# Mutating an antibody Fv against a TfoX N-terminal domain-containing protein

The target is a TfoX N-terminal domain-containing protein from Actinomycetes.

Target sequence: MAYDEQLAARVRELVPPGTAETRMFGGLAFMVNTHMALSLSGDGLLVRVDDPEAAAARGAEEMRMGERVMTGFMRVPAAALATDDALAGWVGPAVAEAQATPPKVRKTPKTPRRPKGSDKNG

Starting Fv, numbered sequentially along each chain: VH: EVQLQQSGVELVRAGSSVKMSCKASGYTFNLPYMNWVKQRPGQGLEWIGYNHPLLGWEAYNEKFKGKTTLTVDKSSSTAYMQLRSLTSEDSAVYFCARYEPGEDNKIKMYWGQGTTLTVSS VL: DIQMTQIPSSLSASLGDRVSISCRASQDYDDMYNWYQQKPDGTIKLLIYFIDRLQSGVPSRFSGSGSGTDYSLTISNLEQEDIATYFCQQLTFNYWTFGGGTKLEIK

Predicted complex (target, then binder):
């Protein structure tokens, strides 16, 4: 179960310094300020949004993960991500929203800023 | 693979303005997060700011607000820094630097060779 | 006001030596700490990122360590090409802060 590697490369040019990547559930999550700003799975994007109705008007779709409601996230299909401007229009606000959200303070294990082991050399 | 080529030496008069460039070469999608750094003779590195024209984002070190304007021309893959109201304290080497995350939490980091600015009275 | 205090400001050592350079951040942050090398001709490159991760193409005699506010760069088995000025950096979302630098000379 892969994610679109070309889409990931395009997202990497948009996310700010300090954004961490975490592989989970066959996808790729981009973590900002301890929060997931967006993730890739298949050919689309799951993005943090602050206004679901406005996002739906732009072509985003409701997303559920199993029985949990992903409050504050919506799925953007590949057709809506074709241009750099379209992608930036989804990624920028998602990163900004995650950055504005207070860091998690619960005892749930903190998502590591950088996963260990993937680039450790000598 | 990406290289940052900066414009040549600048000798300018106090009170004037200067605009220097940083051209990216290699295959690139955009000019993400182009940062600028100042180094006065015999001193350390001082961050000026960045801009990201596709996102419409920018940040400046407060010390350089009003002194600098950062712009990007995407069609030529060139970033620009304009300094205004020049004084002798602006005499320095100025670097552009590009930071972006890479695959597997690696970093892609590139530095230009620097542009030397000398401000004369 | 975020500051990085780097010591020493200069260092003289012999080929083959092991040396360490220290940085202290004014605020305790996560793993956003880098080290740079500036050669005598003025060129700058990244050596170590995220505290202890070696950048591609950098010799393994360079290593980073640290936690909290205290970070260090270690160079083992010094070579002639290591003559340079070294800078630490704390990188946050919208701000870069550099240490004052350490000029390394080989005697």
């Amino acid at each position: 179960m892969a994610y679109d590697e070309q889409l990931a490369a395009r997202v990497r040019e948009l996310v700010p310094p300090g954004t961490a990547e975490t592989r989970m559930f066959g996808g790729l999550a981009f973590m900002v300020n301890t929060h997931m700003a967006l993730s890739l799975s298949g050919d689309g994007l799951l993005v943090r949004v602050d206004d679901p109705e406005a996002a739906a008007a732009r072509g985003a779709e409701e997303m559920r993960m199993g029985e949990r409601v992903m409050t504050g996230f919506m799925r953007v299909p590949a057709a809506a991500l074709a241009t750099d401007d379209a992608l930036a229009g989804w990624v920028g606000p998602a990163v900004a929203e995650a950055q504005a959200t207070p860091p998690k303070v619960r005892k749930t294990p903190k998502t590591p800023r950088r996963p260990k082991g993937s680039d450790k050399n000598g | 693979e990406v290289q940052l080529q900066q414009s040549g030496v600048e000798l300018v008069r106090a009170g004037s303005s200067v605009k220097m460039s940083c051209k990216a070469s290699g295959y690139t999608f955009n000019l993400p997060y182009m940062n600028w750094v100042k180094q006065r003779p015999g001193q350390g590195l001082e961050w000026i700011g960045y801009n990201h024209p596709l996102l419409g984002w920018e940040a400046y070190n407060e010390k350089f607000k009003g002194k600098t304007t950062l712009t990007v021309d995407k069609s030529s893959s060139t970033a620009y820094m304009q300094l205004r109201s020049l004084t002798s304290e602006d005499s320095a080497v100025y670097f552009c630097a590009r930071y972006e995350p890479g695959e597997d939490n690696k970093i892609k980091m590139y530095w230009g060779q620097g542009t030397t600015l000398t401000v004369s009275s | 006001d975020i500051q990085m205090t780097q010591i020493p400001s200069s260092l003289s050592a012999s080929l083959g030596d092991r040396v360490s350079i220290s940085c202290r951040a004014s605020q305790d942050y996560d793993d956003m700490y880098n080290w740079y090398q500036q050669k005598p001709d003025g060129t700058i490159k990244l050596l170590i990122y995220f505290i202890d991760r070696l950048q591609s193409g950098v010799p393994s005699r360079f290593s980073g360590s640290g936690s909290g506010t205290d970070y260090s760069l270690t160079i083992s088995n010094l070579e002639q090409e290591d003559i340079a000025t070294y800078f630490c950096q704390q990188l946050t979302f919208n701000y870069w802060t550099f240490g004052g630098g350490t000029k390394l000379e080989i005697k």

All structures and binding effects here are model predictions, and experiments might show otherwise.

## Trial 1: heavy W57→H

With heavy W57→H introduced, predicted affinity falls relative to the starting design, our first reference. The CDR-H2 tryptophan lies against G92, V95 and A96 on a target helix. A smaller, more polar ring probably covers this nonpolar patch less well, though the variant's pose is too uncertain to tell.

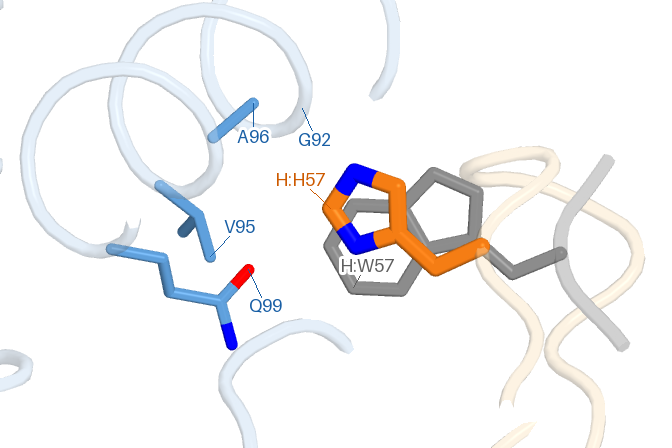
Heavy W57→H near target G92, V95, A96 and Q99, with the old side chain gray, the new one orange and target residues blue. Dashes in these pictures mark polar contacts in a single prediction; only those that persist from model to model count as bonds in the text.

## Trial 2: light Y49→I

Light Y49→I is predicted to be strongly unfavorable for binding. This framework tyrosine hydrogen-bonds to D119 in the target's tail, which isoleucine's side chain cannot do. With no reliable pose for the variant, that explanation remains tentative.

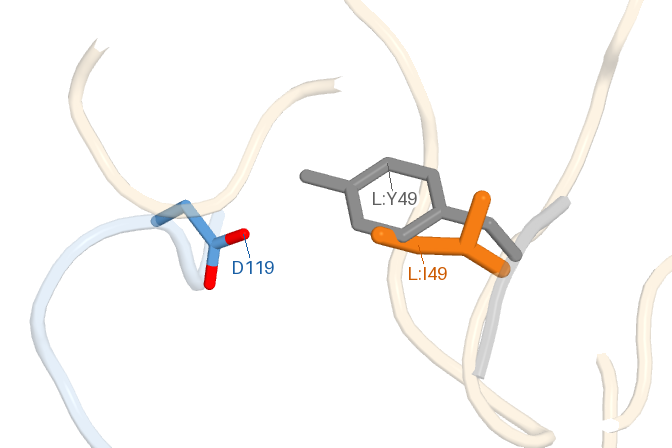
Light Y49→I near target D119, with the variant laid onto the earlier design's pose.

## Trial 3: heavy Y33→W

The heavy Y33→W variant's modelled grip is tighter than before. In CDR-H1, tyrosine packs only against target P17. Tryptophan spans target L14 through P17 and hydrogen-bonds to the backbone of E13 and V15. The larger ring seems to suit this largely nonpolar stretch, where a helix runs into a loop. This variant becomes the reference.

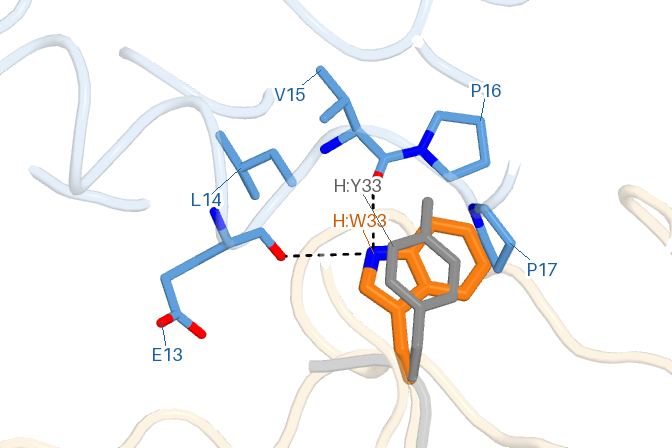
Heavy Y33→W beside target E13 through P17.

## Trial 4: heavy P101→K

With heavy P101→K in place, computed affinity rises. The CDR-H3 proline only grazes the target. In a shifted pose, lysine lies along target R12, V15, P17, T19, E21 and F30, hydrogen-bonding to the T19 backbone and forming a salt bridge with E21. Its reach and polar tip plausibly account for the gain, and it joins the reference.

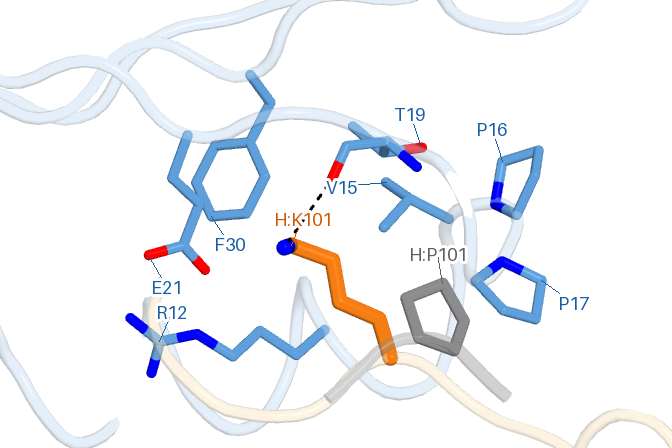
Heavy P101→K among target R12, V15, P16, P17, T19, E21 and F30.

## Trial 5: heavy W57→M

Heavy W57→M is strongly unfavorable for predicted binding. Methionine keeps the contact with target V95 but loses G92, the pose moves, and heavy H52 loses its hydrogen bond to the target E13 backbone. Taken with histidine, this suggests the helix needs a broad, flat ring, and that hydrophobicity alone is insufficient.

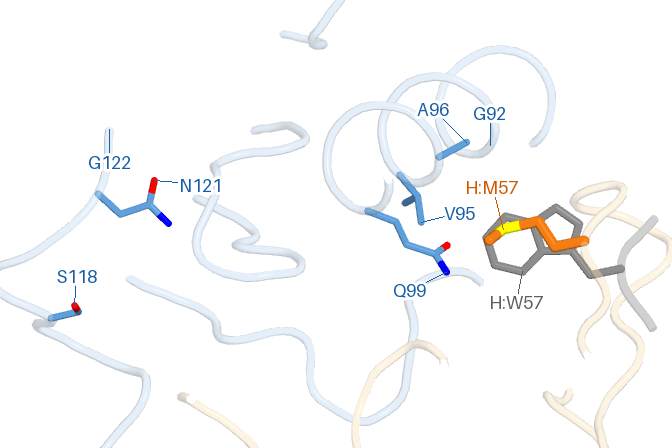
Heavy W57→M with target G92, V95, A96, Q99, S118, N121 and G122.

## Trial 6: light M32→L

The light M32→L variant's predicted grip is no tighter or looser than before. Methionine in CDR-L1 has no consistent contact here. Leucine reaches target G18, while light F93 loses target V95, perhaps an even trade. The reference stands.

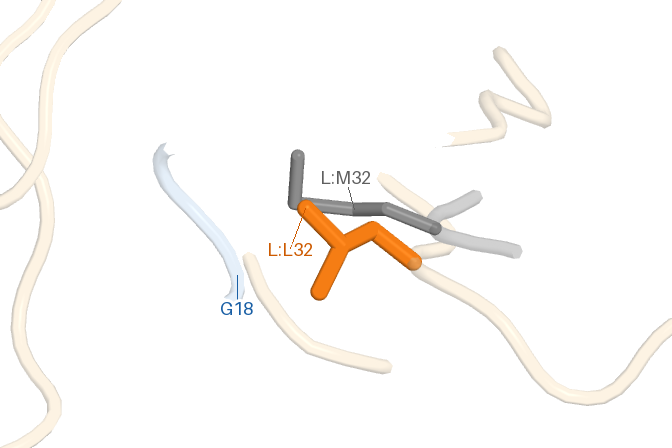
Light M32→L beside target G18.

## Trial 7: heavy G56→T

With heavy G56→T introduced, modelled affinity holds steady. This CDR-H2 glycine makes no lasting contact and threonine only brushes target K120, so the added side chain appears to have little to engage.

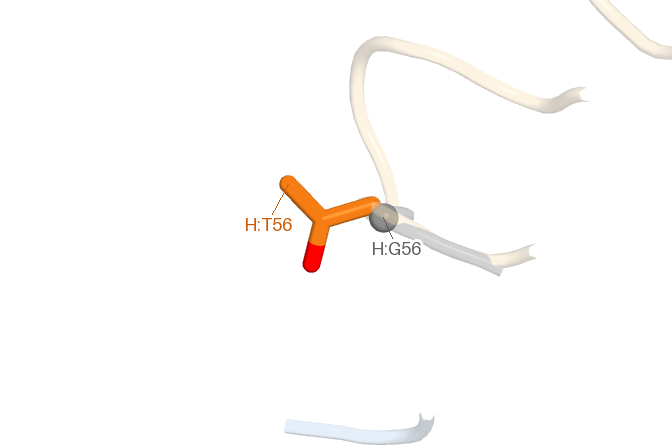
Heavy G56→T, with no target residue close enough to draw.

## Trial 8: heavy H52→L

Heavy H52→L is computed to be neutral for binding. The CDR-H2 histidine hydrogen-bonds to the target E13 backbone and rests on L14, whereas leucine hardly reaches either. Heavy K101 also loses its salt bridge. New contacts may compensate, including heavy N30 with target D84 and heavy W33 with target L14. The reference keeps histidine.

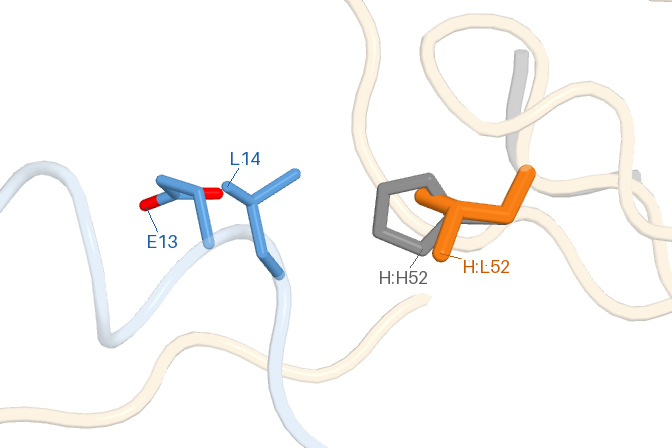
Heavy H52→L beside target E13 and L14.

## Trial 9: heavy G102→L and light L91→T

With both heavy G102→L and light L91→T, the predicted grip is tighter than before. Direct contacts do not explain it: heavy 102 in CDR-H3 only skims target R12 and E21, and light 91 in CDR-L3 has no stable contact, before or after.

The pose shifts, bringing heavy N105 onto target E21, heavy I107 onto target P17 and light F93 onto target N33. Heavy D104 also leaves the like-charged target E21. The benefit may come from this repositioning, but neither mutation can be credited alone. Both enter the reference.

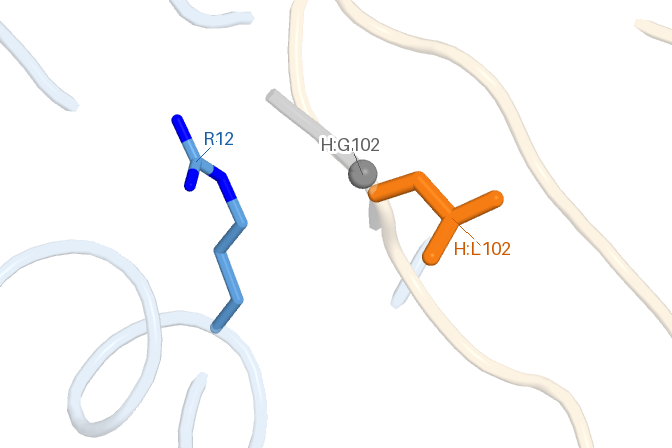
Heavy G102→L near target R12.

## Trial 10: light M32→L

With light M32→L introduced into the new reference, computed affinity stays level. Methionine now grazes target P17 and G18, and leucine again settles against G18, with a shift in pose. This small contact seems to add little in either background.

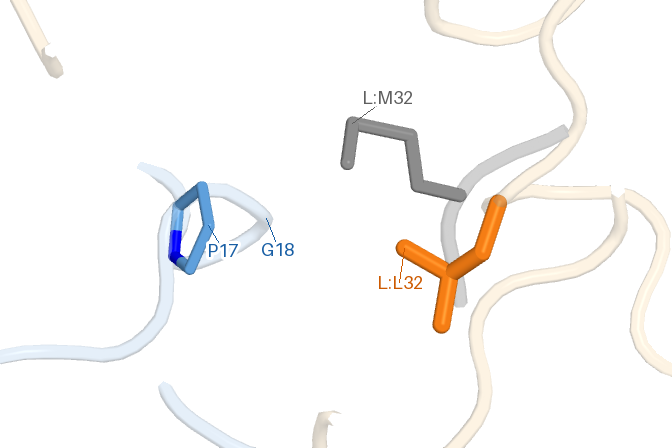
Light M32→L beside target P17 and G18.

## Trial 11: heavy P32→S

Heavy P32→S is predicted to be highly unfavorable. Serine replaces proline's packing against target E13 with a hydrogen bond, but the pose changes: heavy H52 and L54 lose target L14, and heavy I107 loses target P17. Proline's rigidity probably holds CDR-H1 in a shape that supports these contacts.

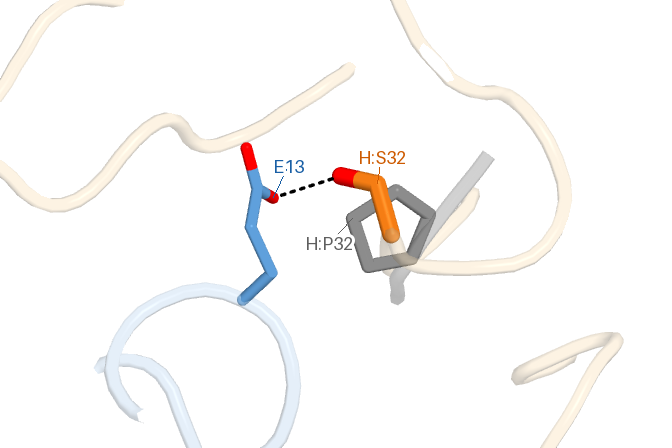
Heavy P32→S beside target E13.

## Trial 12: light D30→F and Y95→P

The variant with light D30→F and Y95→P has a much looser modelled grip. In CDR-L1, aspartate only brushes target T34 and K110, while phenylalanine packs against target M31. Light 95 has no steady contact as either residue, though proline could distort CDR-L3. In the altered pose, heavy L54 and L55 leave target L14 and heavy K101 leaves target P17. This trial cannot separate the two mutations.

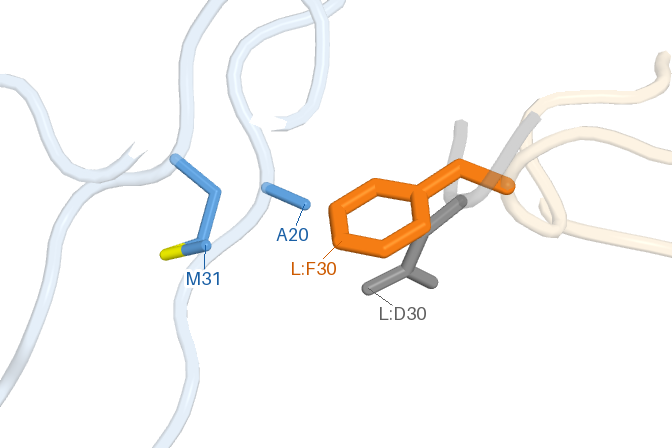
Light D30→F near target A20 and M31, with the old binder laid onto the new pose.

## Trial 13: light F93→Q

With light F93→Q introduced, predicted affinity is essentially unchanged. The CDR-L3 phenylalanine rests against target N33 and Q99, while glutamine hydrogen-bonds to the Q99 backbone. This polar patch apparently accepts either kind of contact.

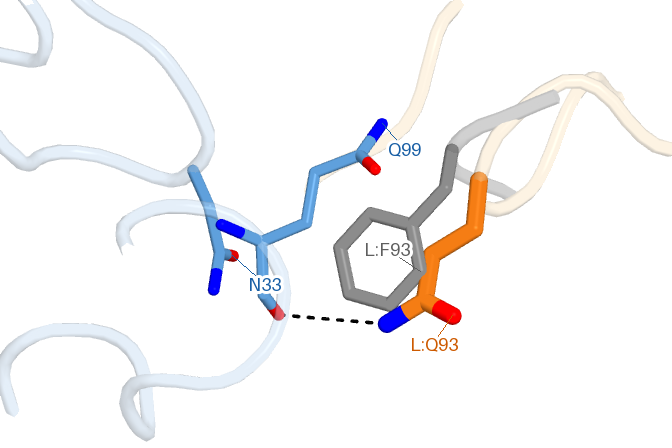
Light F93→Q beside target N33 and Q99.

## Trial 14: heavy N30→T and light D30→F

Heavy N30→T with light D30→F is neutral for computed binding. In CDR-H1, threonine trades asparagine's faint contact with target D84 for a hydrogen bond to target E13. Light F30 now packs against target R106 and makes a backbone hydrogen bond with target R114. Since phenylalanine is tolerated here, light Y95→P is the likelier cause of the loss in trial 12, although it is never tested alone. The reference stays.

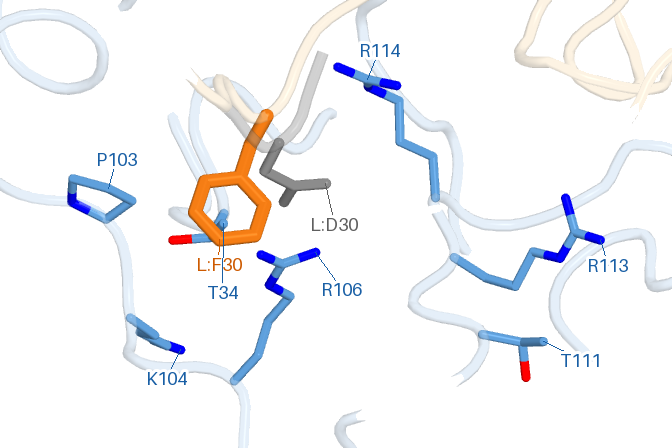
Light D30→F with target T34, P103, K104, R106, T111, R113 and R114.

## Trial 15: heavy K101→Q

The heavy K101→Q variant's predicted grip matches the reference. Glutamine gives up the salt bridge and much of the packing, but still lies against target R12 and hydrogen-bonds to E21 and the backbone of G18 and T19. What matters here therefore seems to be a long side chain that donates hydrogen bonds, with the charge optional. Lysine stays.

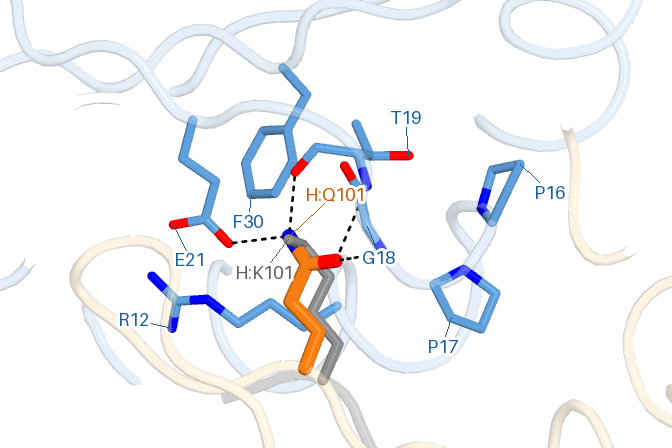
Heavy K101→Q among target R12, P16 through T19, E21 and F30.

## Trial 16: heavy W33→S

With heavy W33→S introduced, modelled affinity drops. Serine loses all of tryptophan's packing along target L14 through P17, and the hydrogen bond to the V15 backbone. The pose shifts, and heavy Y99 and light F93 pick up target P16, apparently without making up the loss. As with tyrosine, a smaller side chain seems to cover too little.

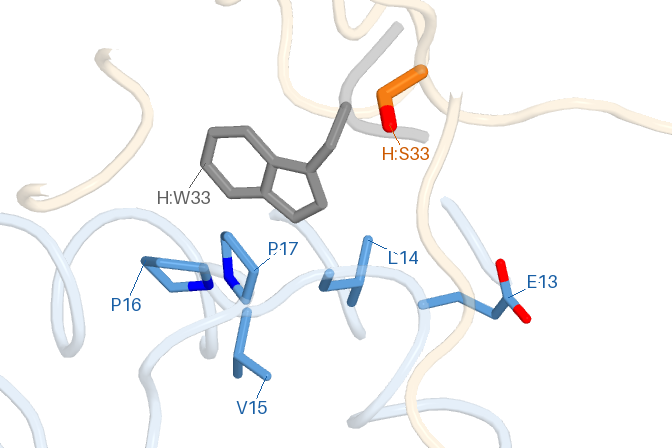
Heavy W33→S beside target E13 through P17.

## Trial 17: heavy D104→E

Heavy D104→E is predicted to be neutral. The CDR-H3 aspartate forms a salt bridge with target R23, while the longer glutamate, in a shifted pose, only grazes target E21. That bridge thus appears to contribute little.

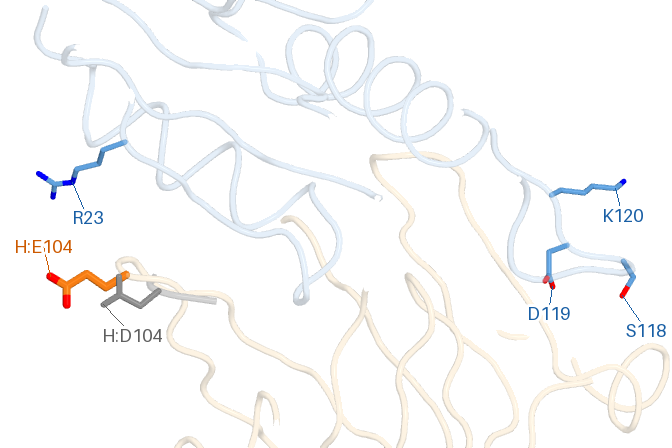
Heavy D104→E with target R23, S118, D119 and K120.

## What this target wants from a binder

The best design is the reference from trial 9, carrying heavy Y33→W, P101→K and G102→L with light L91→T. It is predicted to bind far better than the start, with a confidently modelled interface.

Final sequence: VH: EVQLQQSGVELVRAGSSVKMSCKASGYTFNLPWMNWVKQRPGQGLEWIGYNHPLLGWEAYNEKFKGKTTLTVDKSSSTAYMQLRSLTSEDSAVYFCARYEKLEDNKIKMYWGQGTTLTVSS VL: DIQMTQIPSSLSASLGDRVSISCRASQDYDDMYNWYQQKPDGTIKLLIYFIDRLQSGVPSRFSGSGSGTDYSLTISNLEQEDIATYFCQQTTFNYWTFGGGTKLEIK

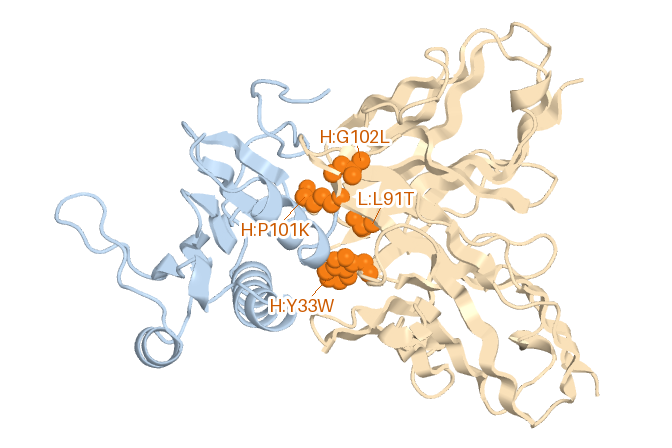
The final complex, with the target pale blue, the binder pale orange and side chains that differ from the start as orange spheres.

The predictions favor an interface carried mainly by the heavy chain, with tryptophan at heavy 33 covering target L14 through P17, and another at heavy 57 against the target helix at G92, V95 and A96. Heavy L54 and L55 add nonpolar packing on target L14, and heavy Y99 and I107 on target P17. Heavy 101 suits a long hydrogen-bond donor, lysine or glutamine, that reaches target T19 and E21. Heavy L102 and light T91 are favored as a pair.

The predictions argue against shrinking either tryptophan, or replacing heavy P32 with serine. Light Y49 is worth keeping, although its hydrogen bond is absent from the final model, and proline at light 95 is suspect. Heavy 52, 56 and 104 and light 32 and 93 tolerate the substitutions tried, with no predicted gain. An extra hydrogen bond or peripheral contact is expected to be worth little if the packing around target L14 and P17 is lost.